# A nanobody interface on a phage Holliday junction resolvase

The starting design is a nanobody that meets a phage Holliday junction resolvase with all three CDR loops and part of its framework. All structures and outcomes here are computed predictions, and experiments might show otherwise. Residues are numbered sequentially along each chain, not by an antibody scheme.

Target: MKKRIEIFYLENDKNLGNPKGSSRPRFSGGGHTYMPAPYVKHKKFVAEQLPDLMIDKPIRLTIEFYFKPSKSWPKHKKESHIGQPHSIKPDIDNLLKTILDAGNNKLWTDDVLISEIRTFKKWDSVARTVLIIEELNNDEQDV

Starting nanobody: EVQLVESGGGVVQPGGSLRLSCVASRINFPLFQMAWYRQTPGNQRDWLATITLKGLTFYADSVKGRFTVSRDNAKNTVYLQMNSLRPEDTALYYCRDDLNDYWGQGTLVTVSS

Predicted complex (target, then binder):
Amino acid sequence: MKKRIEIFYLENDKNLGNPKGSSRPRFSGGGHTYMPAPYVKHKKFVAEQLPDLMIDKPIRLTIEFYFKPSKSWPKHKKESHIGQPHSIKPDIDNLLKTILDAGNNKLWTDDVLISEIRTFKKWDSVARTVLIIEELNNDEQDV
Amino acid sequence: EVQLVESGGGVVQPGGSLRLSCVASRINFPLFQMAWYRQTPGNQRDWLATITLKGLTFYADSVKGRFTVSRDNAKNTVYLQMNSLRPEDTALYYCRDDLNDYWGQGTLVTVSS
Repeated sequence: MKKRIEIFYLENDKNLGNPKGSSRPRFSGGGHTYMPAPYVKHKKFVAEQLPDLMIDKPIRLTIEFYFKPSKSWPKHKKESHIGQPHSIKPDIDNLLKTILDAGNNKLWTDDVLISEIRTFKKWDSVARTVLIIEELNNDEQDV
Repeated sequence: EVQLVESGGGVVQPGGSLRLSCVASRINFPLFQMAWYRQTPGNQRDWLATITLKGLTFYADSVKGRFTVSRDNAKNTVYLQMNSLRPEDTALYYCRDDLNDYWGQGTLVTVSS
């Protein structure tokens, strides 16, 4: 089984306008930790766009991150970046962490089920994250 | 078994309006995230609009402010209201269930005087 999900972002929003990487935990007095509010809001916004699949089988996951160029860029600069690799912050491992956290106990029952990942980040005219989830099963042996 | 059927296409003058419908029949799946695309000959399908189950809407820049996507979950129907139509909006319009990869057959919109 193969499922495709698009996560969209809000235009001109600092925290919800593009894919966002996981933040470092912050510390309070007494040794307690918490996550920064912008990250918590972003993860909730992502999770609200996910179906309750609760896949309990091994999966192959493809994650495509698409970033919209800054509105302050000249038109030709925006156009020349579309389709090109995105090679600035956030780091792709932090982007991955956000999606895995948002999908856990919603898309799949546990992250341990993710046996294969392919991921990239690119510039595009539409900011979005595309998830492609394929269940891995014994029928693949029957070619 | 599952079928998406678009309707409401036709010929309209520039500046006119049309309302497209997409009805799911023989449905065994929840309508989750639904999208509208269009295609001109020799080109790939262009994304236009998406509506989530909870009613959040997202639009391509080329149609923002002119097109409105909406849904009626009781009728398993998604709509595309198209206003201020232009000749470049002439295309075959498709609805898609992205989650399950179902496409409709398309409905033709022609904007011409």

The binder's Trp47, Thr50 and Phe58 gather around target Phe8. In CDR1, Phe32 rests on target Leu50 and Pro51, while Gln33 hydrogen-bonds to the backbone of target Glu6. In CDR3, Leu99 pairs its backbone with that of target Arg4, on a strand, and lies against Lys3, Ile5 and Pro51. Each round modifies the template, the best design so far.

## CDR1, CDR3 and the target strand

Round 1 introduces Phe32Ile/Phe58Glu/Asp98Glu, and predicted binding is greatly reduced. The variant cannot be placed reliably, so its contacts are unknown. Putting a carboxylate beside target Phe8 is plausibly costly, but that effect cannot be separated from the other replacements.

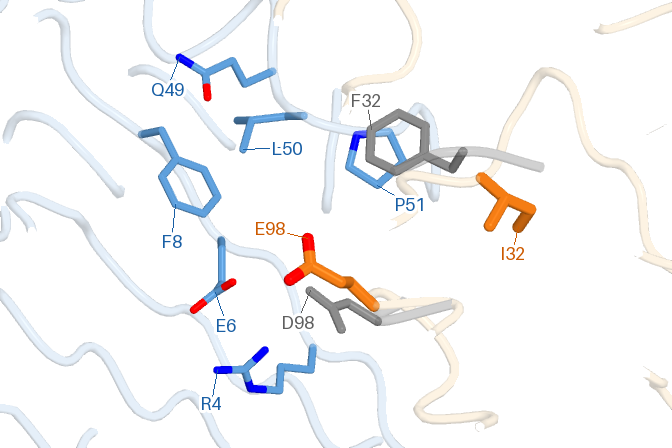
Asp98Glu and Phe32Ile, overlaid on the earlier pose near target Glu6, Leu50 and Pro51, with old side chains gray, new ones orange and target residues blue. These views use one predicted model apiece and draw its polar contacts as dashes; the text goes by what most predictions agree on, which may be fewer bonds.

With Phe29Ser/Phe32Tyr/Asp98Ser, round 2 improves predicted binding and supplies the new template. Binder Tyr32 keeps the old ring contacts, reaches target Gln49 and hydrogen-bonds to the backbone of Gln49 and Leu50. Binder Ser98 removes a negative charge near target Glu6, while position 29 makes no lasting contact in either form. Both the hydroxyl and the relief of repulsion may contribute.

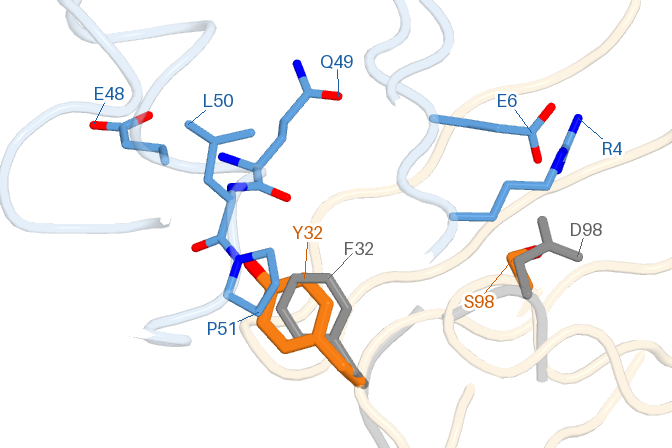
Phe32Tyr and Asp98Ser with target Arg4, Glu6, Gln49, Leu50 and Pro51.

Round 3, Phe58Tyr/Ser98Gly/Leu99Phe, sharply reduces predicted binding. Binder Phe99 gains target Pro51 and Leu53, but Tyr58 touches only Phe8, where the template's phenylalanine also reaches Phe45 and Gln49. Binder Tyr32 also loses its packing against Gln49 and Leu50, suggesting that the gains in CDR3 do not repay losses elsewhere.

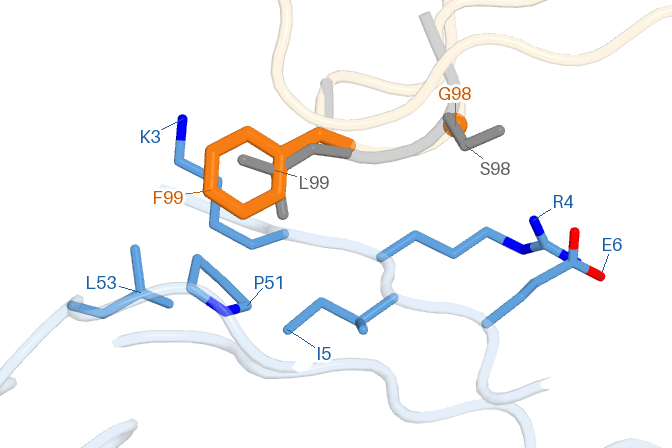
Leu99Phe and Ser98Gly with target Lys3, Arg4, Ile5, Pro51 and Leu53.

Tyr32Arg/Thr50Pro/Leu99Met follows in round 4, and predicted binding is again much reduced. Binder Arg32 retains only target Pro51, and Met99 exchanges Ile5 for Pro51 and Leu53. Binder Pro50 still meets Phe8, although proline may distort the local backbone.

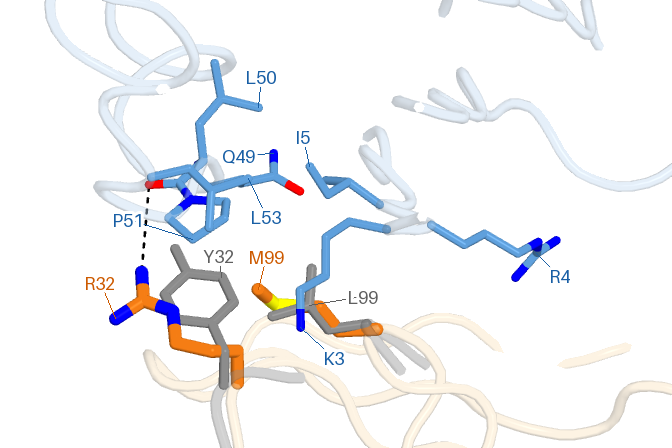
Leu99Met and Tyr32Arg with target Ile5, Gln49, Pro51 and Leu53.

Round 5 tests Tyr32Arg alone, which reduces predicted binding. Arginine reaches target Pro51 but loses tyrosine's packing and hydrogen bonds at Gln49 and Leu50, probably leaving that loop poorly held. The milder loss implies that the other replacements in round 4 add a cost.

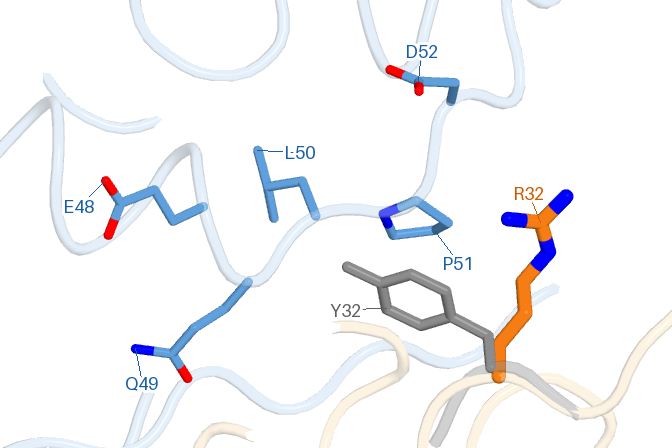
Tyr32Arg beside target Gln49, Leu50 and Pro51.

After Arg96Lys in round 6, predicted binding is essentially unchanged, and the template keeps arginine. Lysine gives up packing against target Arg4 but still places a positive charge beside it, so any repulsion presumably persists.

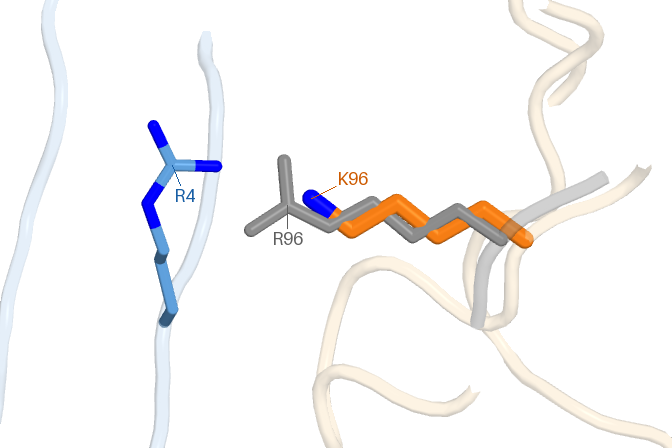
Arg96Lys beside target Arg4.

## CDR2 and the surface from Phe8 to Gln49

In round 7, Leu56Val reduces predicted binding. Binder Leu56 only grazes target Glu48 and Gln49, and the shorter valine has no persistent contact. Reach may matter here, though such light contacts explain the loss only partly.

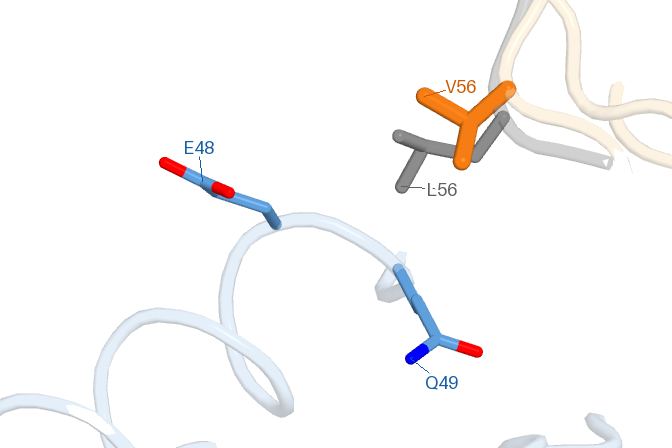
Leu56Val near target Glu48 and Gln49.

Round 8 combines Tyr32Asn/Phe58Trp/Leu99Lys, leaving predicted binding greatly reduced. The nanobody shifts: its Asn32 disengages, and Lys99 bonds to the backbone of target Glu48 instead of pairing with the strand. Binder Trp58 keeps target Phe8 but trades Phe45 and Gln49 for Val126 and a bond to the Tyr9 backbone. New hydrogen bonds elsewhere apparently cannot replace the original anchors.

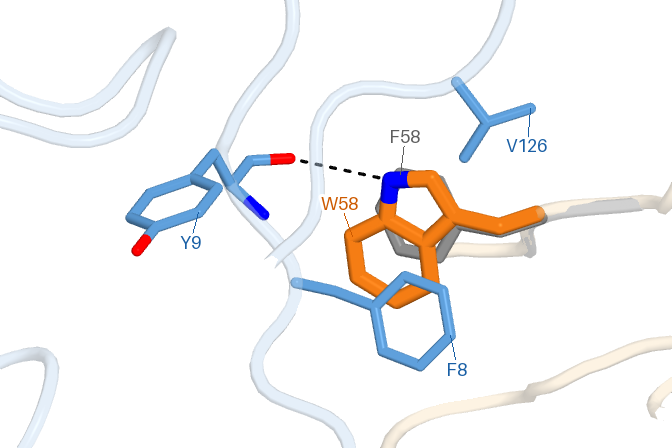
Phe58Trp near target Phe8, Tyr9 and Val126, with the old binder overlaid on the new pose.

For Gln33His/Thr50Gln/Phe58Ile, in round 9, the reduction in predicted binding is also large. Binder His33 bonds to the backbone of target Gln49 in place of Glu6. Binder Gln50 and Ile58 both touch Phe8, but isoleucine misses Phase45 and Gln49. With binder Leu99 also leaving Ile5, the hold on both strand and helix probably loosens.

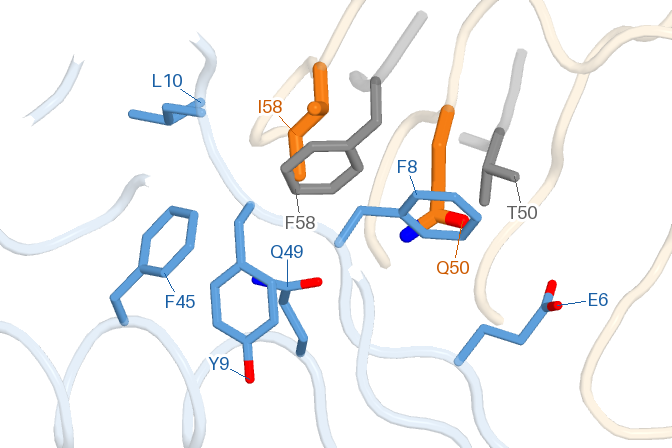
Phe58Ile and Thr50Gln with target Phe8, Phe45 and Gln49.

Round 10 makes the single binder replacement Leu53His; predicted binding is improved, and histidine is carried forward. Leucine has no stable contact here, whereas histidine lies against target Gln49. A flat, polar ring may suit this amide side chain well enough to offset the loss of binder Tyr32's hydrogen bond to the Leu50 backbone.

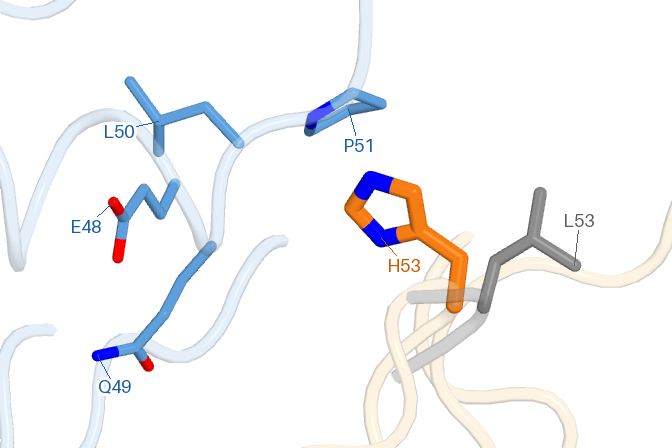
Binder Leu53His beside target Gln49, Leu50 and Pro51.

## Around target Lys3 and Pro51

Ser29Phe/Tyr32Ser/Asn100Asp, in round 11, improves predicted binding and becomes the template. Binder Asp100 turns a hydrogen bond with target Lys3 into a salt bridge. Neither Ser32 nor the restored Phe29 holds a contact, but binder His53 now extends over target Leu50 and Pro51. Histidine seems to take over tyrosine's role, which would explain why losing that ring is tolerable here and costly in round 5. No single replacement can be given the credit.

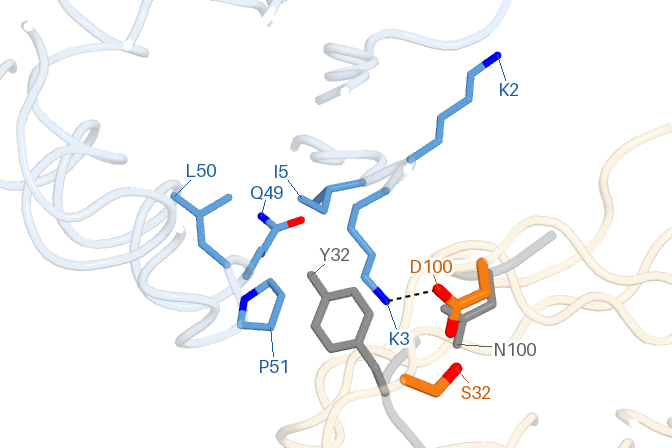
Tyr32Ser and Asn100Asp with target Lys3, Gln49, Leu50 and Pro51.

Round 12 brings Leu31Ile/Thr50Asp/Leu99Arg, and predicted binding is strongly reduced. Binder Ile31 remains peripheral, while Asp50 sets a negative charge against target Phe8 and near Glu6, a likely penalty. Binder Arg99 keeps the backbone pairing but exchanges Lys3 for Pro51, and His53 loses Gln49. A new salt bridge from binder Arg96 to Glu6 evidently does not compensate.

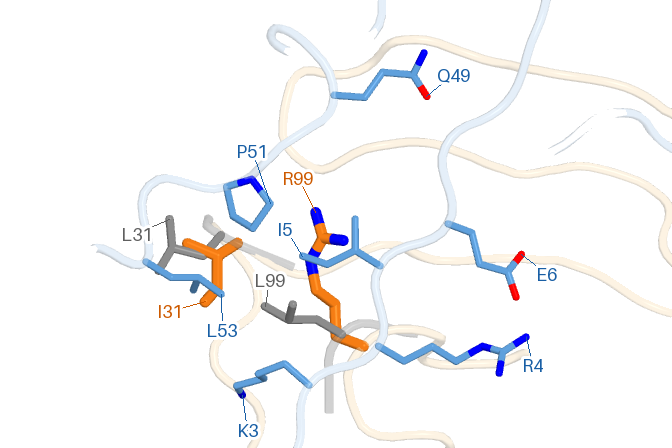
Leu99Arg and Leu31Ile with target Lys3, Arg4, Ile5 and Pro51.

With His53Asn/Leu56Gln/Phe58Trp in round 13, predicted binding is reduced. Binder Trp58 adds target Tyr9 and Leu10, but Asn53 keeps only Pro51, losing contacts that include histidine's bond to the Leu50 backbone. Binder Leu56 rests on Phe45 and Gln49 in this template, whereas glutamine merely brushes Glu48 and Gln49. These losses appear to outweigh the larger ring's coverage.

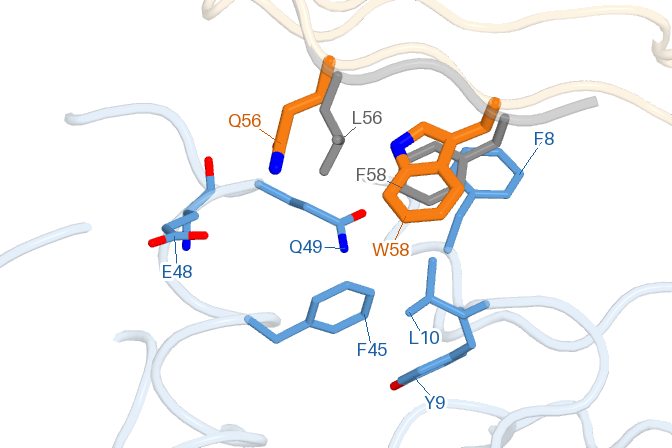
Phe58Trp and Leu56Gln with target Phe8, Tyr9, Leu10, Phe45 and Gln49.

In round 14, Lys54Arg/Arg96Asp/Leu99Asp greatly reduces predicted binding. No dependable pose emerges, so contacts cannot explain the result. Binder Asp96 could in principle complement target Arg4, but Asp99 removes the hydrophobic side chain that covers target Ile5.

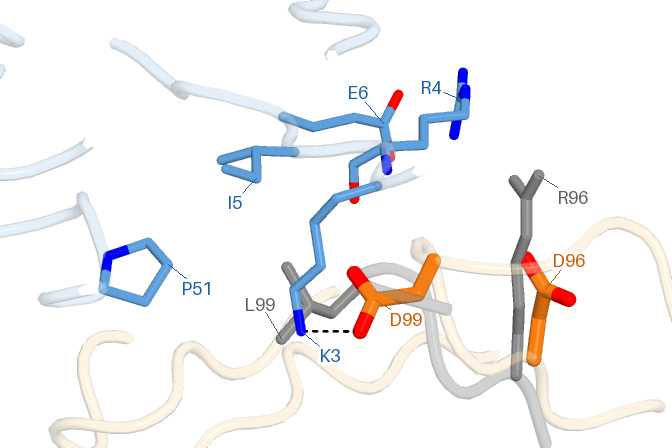
Leu99Asp and Arg96Asp with target Lys3, Arg4, Ile5 and Glu6.

Round 15 applies Leu31Arg/Thr52Val/Leu56Gly, with reduced predicted binding. Binder Arg31 settles against target Pro51 and Leu53 but brings positive charge near Lys3. Binder Val52 preserves the Gln49 contact, while Gly56 gives up Phe45 and Gln49. Repulsion and lost packing are both plausible causes.

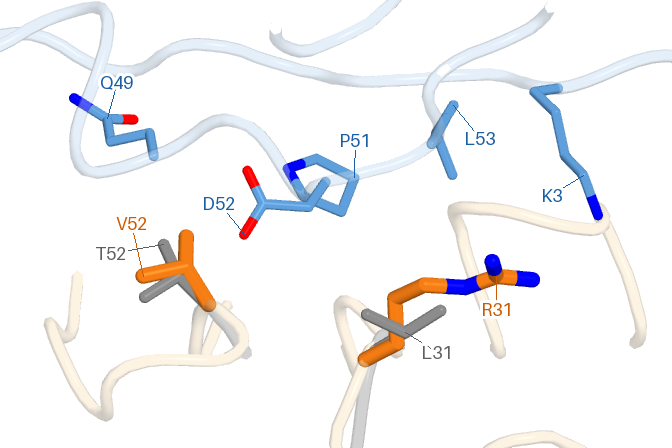
Leu31Arg and Thr52Val with target Lys3, Gln49, Pro51 and Leu53.

## The interface as a whole

The best design is the template from round 11, whose predicted binding is greatly improved over the start and whose interface is modelled with confidence. It carries Phe32Ser/Leu53His/Asp98Ser/Asn100Asp.

Final nanobody: EVQLVESGGGVVQPGGSLRLSCVASRINFPLSQMAWYRQTPGNQRDWLATITHKGLTFYADSVKGRFTVSRDNAKNTVYLQMNSLRPEDTALYYCRDSLDDYWGQGTLVTVSS

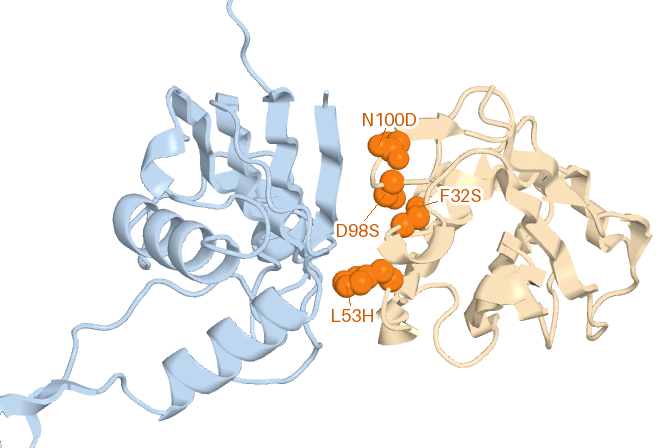
The final complex, with the target pale blue, the binder pale orange and side chains that differ from the start as orange spheres.

The predictions favor a binder that holds three neighbouring surfaces. Along the target strand, they favor hydrophobic Leu99 against Lys3 and Ile5 with its backbone paired to Arg4, Gln33 bonded to the Glu6 backbone, acidic Asp100 facing Lys3, and a small neutral Ser98. Around target Phe8, they favor binder Trp47, uncharged Thr50 and Phe58, with Leu56 long enough to reach Phe45 and Gln49. On the target loop from Gln49 to Pro51, they favor a ring that both packs and hydrogen-bonds to the backbone, supplied by binder Tyr32 or, in the best design, His53. Framework Asp61 and Lys64 add salt bridges to target Lys68 and Glu11, though neither is varied.

The predictions disfavor shortening binder position 56 or leaving the target loop without a ring. Charged residues at binder positions 50, 58 and 99, and added positive charge near target Lys3, also fare poorly, although that evidence comes only from combined replacements. Larger side chains that gain contacts while established ones are lost bring no predicted benefit.